The target is a CheW-like domain-containing protein from Cyanophyceae, or possibly one domain of it: MPAISSLRSQRLSELRPDIGKQYVAFRLRLAWFILPIESIYRVIPLEKHIPKITFLGQNVPIIDLGKILFGQTKAKVENVPQLVVNGAIVASKPSLIIVHRQNEDLVGILSNSQPALQKVSQDQIVSLPPTYSQRWKVDFISSMTLPSQDFPSLFVIDSDRLISTALKKKT

The starting design is a 67-residue minibinder: MKATKKQLKEIIKDVKEIAKKYGVSDKEAEKYIKLLRKMAKTQTYGDLQLLVVKLEVKFEQLAKEKQ

This is the structural model for those sequences.
């Protein structure tokens, strides 16, 4: 099994697509975002109201990121880009996504969709142009995936910077 | 709510600037400007800004392919 099997295994590995890293995808208005799966603490389905979440006796801040980025959270959205995962369209069921840093610094993010696991090849992620921050004035989004014909672009959230921003504004 | 006329004018200026930066023809840039005018009738300023970000990334990628 020595040389030929080893060479074939090496060639197959080199030809394989980059499986990528696991993210959690979610929607805000007309745009899709991803968070590294390691940043997720808990996901809570939302029904009628936003629950009050406490951790170690303190309120977990909850961020309406859609309002921050777009000026409003809800819209009549007729042409929402669909995200398909495992052959199913990701539902527009609101959820609260709790992110963390090493089981500390919990922050909740309001989502217009249920979260979905999404593998993203790192070679599909591109940096946003340097002038982008002037348009959105946030420092926790600096990259996105390239779009395909049937797949929306996914904006990558830096969870550490998002958490830092949220905790600073609370004080 | 929906983008104001001033906001749309700002967005159109941005598209023209990134089109010039990346060598996109006036004809092609005008196609996106027409889309933005249509979107501005019902969409927010943030929605328009999102399209501009996507256009800038697209134009940058097209420019790289020419090199």
């Amino acid at each position: 099994m020595p040389a030929i099997s080893s060479l074939r295994s090496q060639r197959l590995s080199e030809l394989r697509p980059d499986i990528g890293k696991q993210y959690v995808a979610f929607r805000l208005r007309l745009a899709w975002f991803i968070l590294p799966i390691e940043s997720i603490y808990r996901v809570i389905p939302l029904e009628k109201h936003i629950p009050k979440i406490t951790f170690l006796g303190q309120n977990v801040p909850i961020i309406d990121l859609g309002k921050i980025l777009f000026g409003q959270t809800k819209a009549k959205v007729e042409n929402v880009p669909q995200l398909v995962v495992n052959g199913a369209i990701v539902a527009s069921k609101p959820s609260l996504i709790i992110v963390h840093r090493q089981n500390e610094d919990l922050v909740g993010i309001l989502s217009n969709s249920q979260p979905a696991l999404q593998k993203v090849s790192q070679d599909q992620i591109v940096s946003l142009p340097p002038t982008y921050s002037q348009r959105w004035k946030v420092d926790f989004i600096s990259s996105m995936t390239l779009p395909s014909q049937d797949f929306p672009s996914l904006f990558v959230i830096d969870s550490d910077r998002l958490i830092s921003t949220a905790l600073k504004k609370k004080t | 709510m929906k983008a104001t006329k001033k906001q749309l004018k700002e967005i159109i200026k941005d598209v023209k600037e990134i089109a010039k930066k990346y060598g996109v023809s006036d004809k092609e840039a005008e196609k996106y400007i027409k889309l933005l005018r249509k979107m501005a009738k019902t969409q927010t300023y943030g929605d328009l800004q999102l399209l501009v970000v996507k256009l800038e990334v697209k134009f940058e990628q097209l420019a790289k392919e020419k090199q």

The site on the target combines nonpolar and aromatic residues, including Leu30, Pro129, Tyr132, Trp136, Met144 and Phe155, with the positively charged Arg29 and Arg135. The binder lays its third helix across this surface, while its Asp14, in the first helix, forms a salt bridge with target Arg135.

All structures and effects on binding described here come from computation, not experiment. Each variant is made from, and compared with, the best design so far, called the parent.

## Arginine at 44

What happens when p.Thr44Arg puts a long, charged side chain in the loop before the binder's third helix?

Result: The modelled interface deteriorates sharply. Thr44 rests against target Gln72 in the parent, but the variant cannot be placed reliably on the target. Arginine may be too bulky here, though there are no dependable contacts to confirm it.

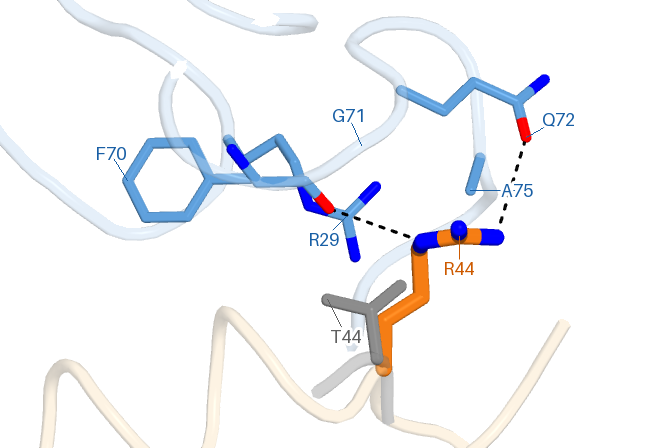
The edit p.Thr44Arg, with the old side chain in gray, the new one in orange, and target Arg29, Phe70 and Gln72 in blue. Here and below, any dashes link polar atoms that lie close in one sampled model; the text counts only contacts that most of the models share.

## Aspartate at 50

How does p.Leu50Asp, in the third helix, affect the design?

Result: The predicted effect is strongly negative. Leu50 lies against target Ala31, Trp136 and Phe155, whereas the variant has no trustworthy bound arrangement. A likely reason is the cost of burying a negative charge among nonpolar groups.

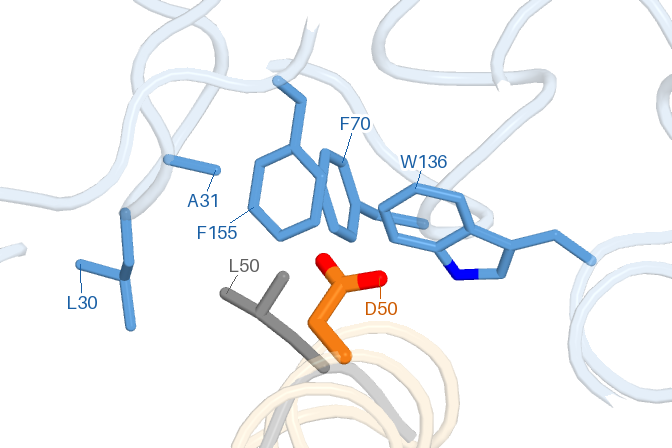
The p.Leu50Asp variant laid onto the parent's pose, with target Ala31, Trp136 and Phe155.

## Isoleucine at 46

What does adding a side chain to the third helix with p.Gly46Ile do?

Result: The modelled interface deteriorates greatly. Gly46 only grazes target Leu69, Phe70 and Trp136, and with isoleucine the binder's placement becomes uncertain. Light contact need not mean spare room: glycine may be what lets the helix approach so closely.

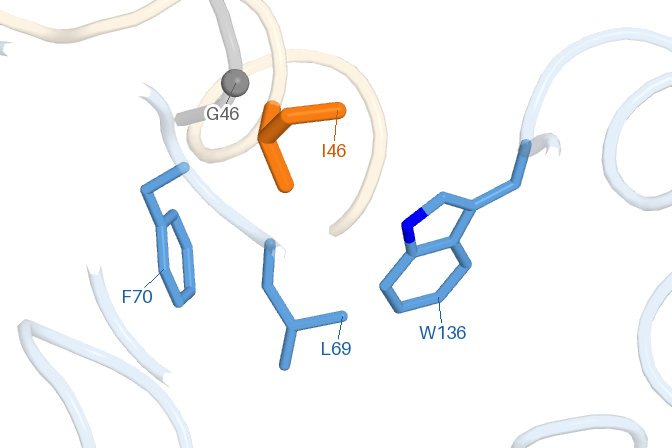
The edit p.Gly46Ile beside target Leu69, Phe70 and Trp136.

## Serine at 44

How does the binder's loop respond to p.Thr44Ser, which keeps the hydroxyl and removes a methyl group?

Result: The predicted effect is negative. Threonine touches target Gln72, while serine's contacts cannot be assigned with confidence. Since both a larger and a smaller residue fall short, threonine's compact, branched shape may help position the loop.

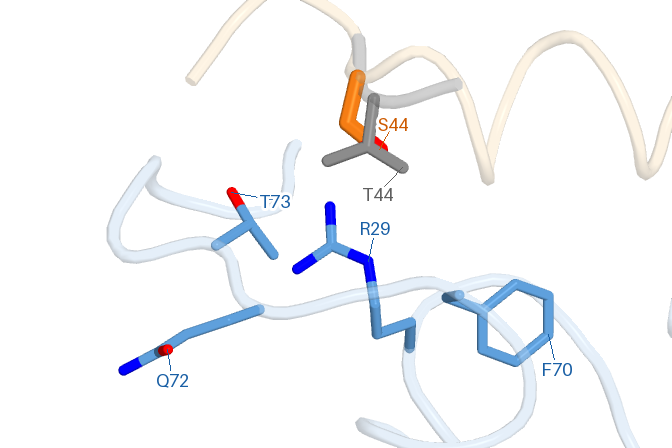
The edit p.Thr44Ser near target Arg29, Phe70 and Gln72.

## Isoleucine at 57

What follows when p.Val57Ile adds one carbon to a side chain of the third helix?

Result: The modelled interface deteriorates, and the starting design remains the parent. Val57 sits against target Pro129 and Met144. The variant's position is too uncertain for contacts to explain the loss.

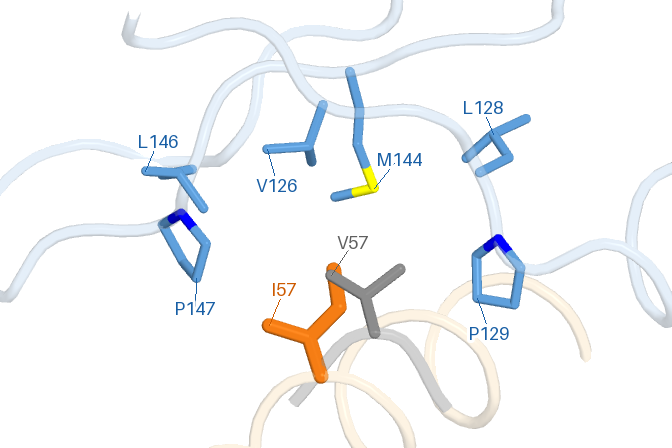
The edit p.Val57Ile among target Val126, Pro129, Met144 and Pro147.

## Valine at 54

What comes of p.Lys54Val, which exchanges a charged residue in the third helix for a short nonpolar one?

Result: The predicted effect is positive, and this variant becomes the parent. Valine keeps lysine's contact with target Phe155 and adds Pro147, so a small hydrophobic group probably suits these nonpolar rings better. Binder Val53 also reaches target Pro129. The gain comes even though target Arg135 loses its backbone hydrogen bond to binder Gln49 and its salt bridge to binder Glu56.

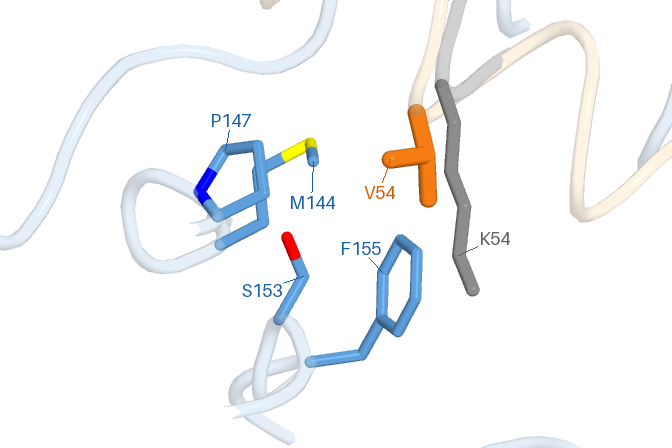
The edit p.Lys54Val with target Met144, Pro147 and Phe155.

## Tyrosine at 56

How does an aromatic ring fare in place of an acid, with p.Glu56Tyr in the third helix?

Result: The modelled interface deteriorates. Glu56 touches target Pro129 and Thr131 and hydrogen-bonds to the latter, while tyrosine keeps only Pro129. Binder Val53 also parts from target Phe155. New contacts, including a hydrogen bond from binder Asp14 to target Tyr132, apparently do not make up for these losses.

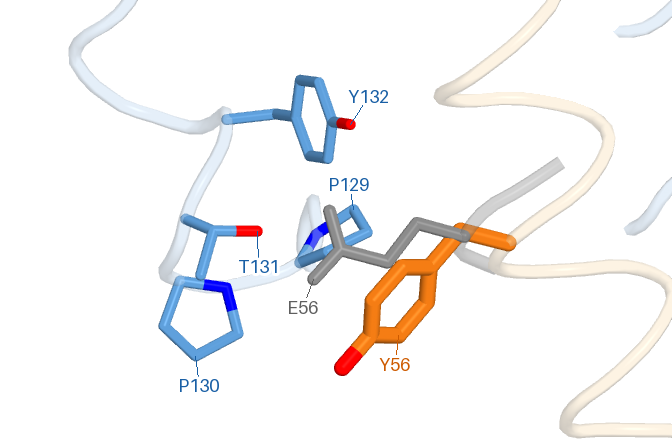
The edit p.Glu56Tyr beside target Pro129, Thr131 and Tyr132.

## Asparagine at 1

What does p.Met1Asn do at the binder's amino terminus?

Result: The predicted effect is essentially neutral, and the parent keeps methionine. Both residues hydrogen-bond to target Gln72 through their own backbone, which may be why the side chain matters little.

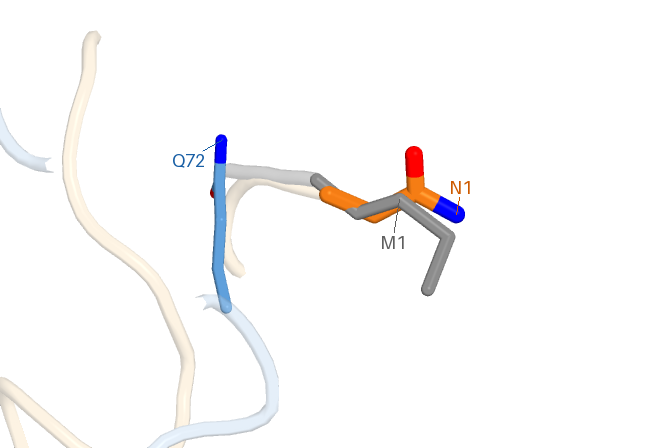
The edit p.Met1Asn next to target Gln72.

## Glutamate at 47

What happens when p.Asp47Glu lengthens an acid near the start of the third helix?

Result: The predicted effect is negative. Asp47 forms a salt bridge with target Arg29 and touches Leu30. Glutamate keeps both, presses against target Arg29 and Phe70, and hydrogen-bonds to the Leu30 backbone. Farther along, however, binder Leu50 loses target Ala31 and binder Val53 loses target Phe155. The longer acid may shift the helix at a cost to its nonpolar packing.

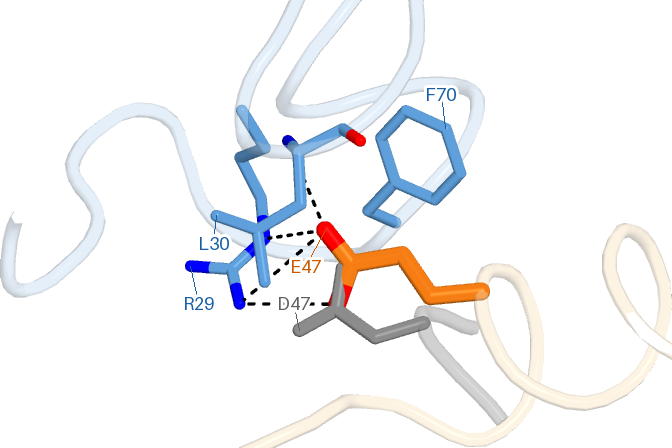
The edit p.Asp47Glu with target Arg29, Leu30 and Phe70.

## Alanine at 53

How does trimming the middle of the third helix with p.Val53Ala change things?

Result: The modelled interface improves, and Ala53 joins Val54 in the parent. Alanine retains valine's contacts with target Pro129 and Tyr132 but gives up Met144 and Phe155. Elsewhere, binder Glu10 gains a salt bridge with target Arg135, binder Asp14 meets target Thr131, and binder Gln49 moves from target Arg135 to Tyr132. Although binder Thr44 and Leu50 give up some contact, the smaller residue may let the first and third helices settle more favorably.

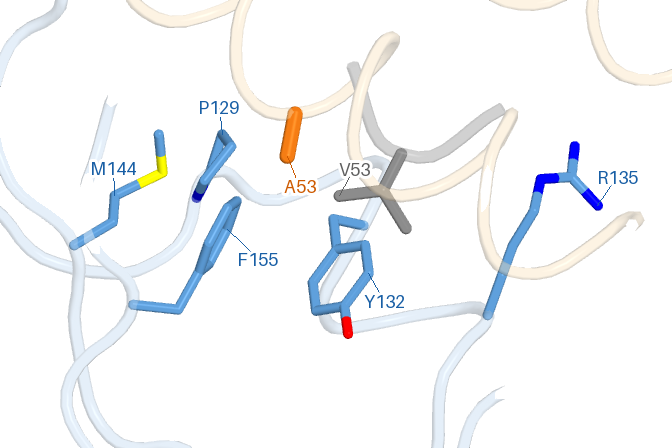
The edit p.Val53Ala among target Pro129, Tyr132, Met144 and Phe155.

## Tyrosine at 57

What is the effect of p.Val57Tyr, which brings a large ring to the third helix?

Result: The modelled interface holds about level, so Val57 stays. Both residues touch target Val126, Pro129, Met144, Leu146 and Pro147. Tyrosine adds a hydrogen bond to the backbone of target Ser127, and binder Gln61 bonds to that of target Pro147, without clear benefit. Since tyrosine is tolerated, size alone seems unlikely to explain isoleucine's result in an earlier parent.

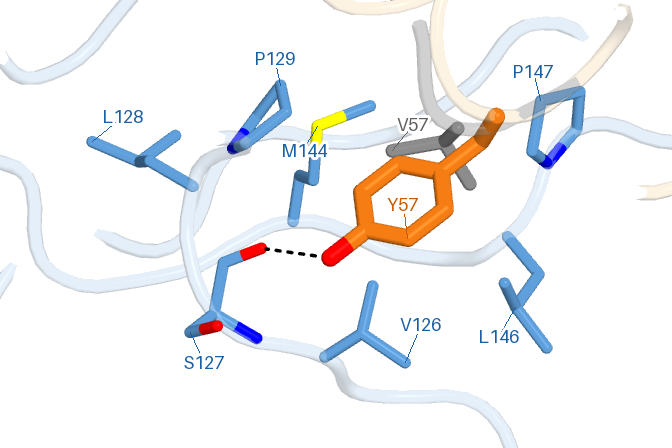
The edit p.Val57Tyr with target Val126, Ser127, Pro129, Met144 and Pro147.

## Isoleucine at 47

What if p.Asp47Ile replaces this third-helix acid with a hydrophobic residue?

Result: A large negative effect is predicted. Isoleucine keeps the contact with target Leu30 and adds Phe70, but cannot form the salt bridge with Arg29. Binder Met1 and Thr44 also lose interactions with target Gln72. Extra nonpolar contact seems a poor substitute for the charge pair.

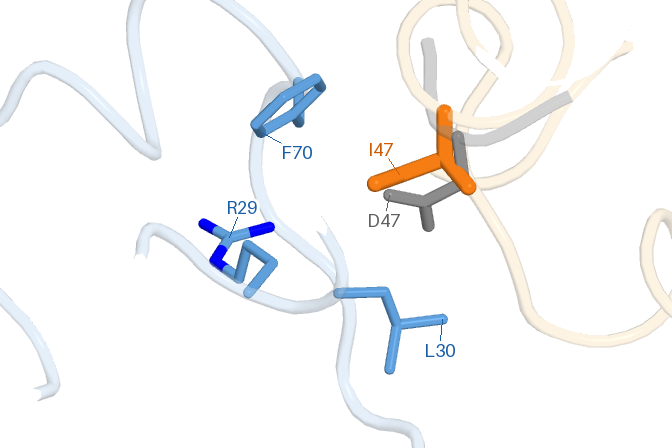
The edit p.Asp47Ile facing target Arg29, Leu30 and Phe70.

## Glutamate at 47 with Ala53

How does p.Asp47Glu fare in the parent that carries Ala53?

Result: The modelled interface improves, and the variant becomes the parent. As before, glutamate keeps the salt bridge to target Arg29, reaches Phe70 and hydrogen-bonds to the Leu30 backbone. Now the backbone of binder Thr42 also bonds to target Arg29, and Thr42 touches target Asn79. Binder Thr44 meets target Arg29, while binder Gln43 leaves target Leu30.

The two parents given this edit differ only at position 53, so the reversal traces to that residue. Perhaps alanine leaves the helix room to accommodate the longer acid.

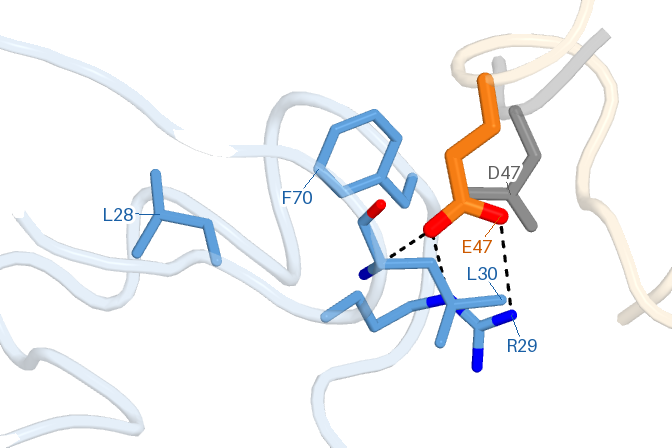
The edit p.Asp47Glu beside target Leu28, Arg29, Leu30 and Phe70.

## Isoleucine at 50

What does p.Leu50Ile do by moving the side chain's branch point closer to the helix backbone?

Result: The modelled interface deteriorates severely. In this parent Leu50 touches target Phe70, Tyr132 and Phe155. Isoleucine keeps these and adds Ala31 and Trp136, so the local contacts do not explain the drop. Its shape may displace the binder, whose Ile11 loses target Trp136 and whose Thr42 loses its links to target Arg29 and Asn79.

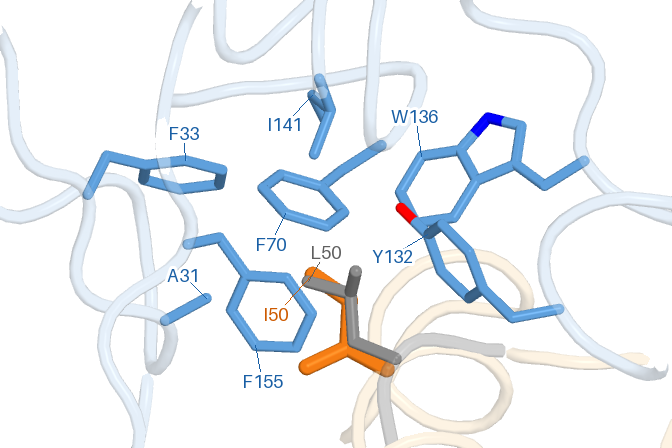
The edit p.Leu50Ile among target Ala31, Phe70, Tyr132, Trp136 and Phe155.

## Phenylalanine at 50

How does the same aromatic part of the target receive p.Leu50Phe?

Result: The predicted effect is strongly negative. The ring keeps target Phe70 and Phe155 and gains Phe33 and Trp136, but loses Tyr132. In the binder's first helix, Ile11 and Ile18 part from target Trp136 and Thr131, respectively. Together with the aspartate and isoleucine variants, this suggests that the pocket selects for leucine's shape as well as its nonpolar character.

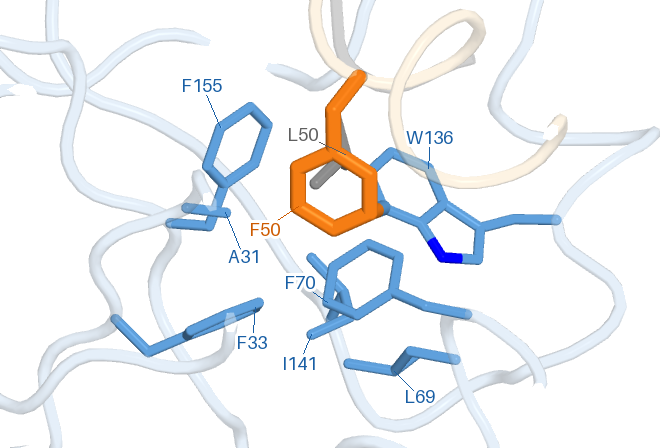
The edit p.Leu50Phe with target Phe33, Phe70, Trp136 and Phe155.

## Glutamine at 56

What follows when p.Glu56Gln swaps the acid for a neutral amide of similar size?

Result: The modelled interface deteriorates. Glu56 hydrogen-bonds to both the side chain and the backbone of target Thr131, whereas glutamine keeps only the contact with Pro129. Binder Ile11 and Tyr45 also lose interactions with target Trp136, as does binder Ile18 with target Thr131. Both replacements tried here lose hydrogen bonding to Thr131, suggesting that a carboxylate suits the start of this target helix.

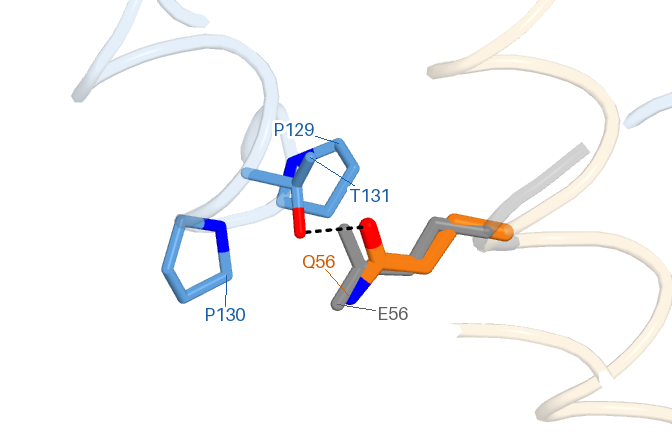
The edit p.Glu56Gln near target Pro129, Pro130 and Thr131.

## The final design

The best design carries p.Asp47Glu, p.Val53Ala and p.Lys54Val: MKATKKQLKEIIKDVKEIAKKYGVSDKEAEKYIKLLRKMAKTQTYGELQLLVAVLEVKFEQLAKEKQ

Its modelled interface improves greatly on that of the starting design and is predicted with confidence.

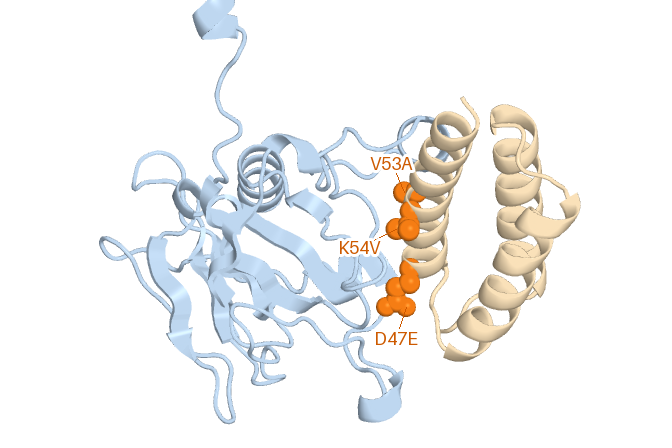
The whole final complex, with the target in pale blue, the binder in pale orange and the side chains that differ from the start as orange spheres.

## What does this target want from a binder?

The predictions favor a helix with a closely fitted nonpolar face and an acid toward each end of it. Binder Leu50 sits against target Phe70, Tyr132 and Phe155. Around it, the favored binder residues are compact: glycine at 46, alanine at 53, valine at 54 beside target Pro147, and threonine at 44 in the preceding loop. Position 57 accepts valine or tyrosine.

Of the acids, binder Glu56 hydrogen-bonds to target Thr131, and binder Glu47 pairs with target Arg29. Glutamate is favored at 47 when position 53 is alanine, and aspartate when it is valine. The binder's first helix adds support, with Ile11 on target Trp136, Asp14 paired with target Arg135, and Ile18 on target Thr131.

The predictions disfavor removing either acid, placing isoleucine at 46 or 57, putting arginine or serine at 44, and replacing Leu50 with a charged, differently branched or aromatic residue. They appear to reward the fit of the whole binder more than extra contacts at any single position.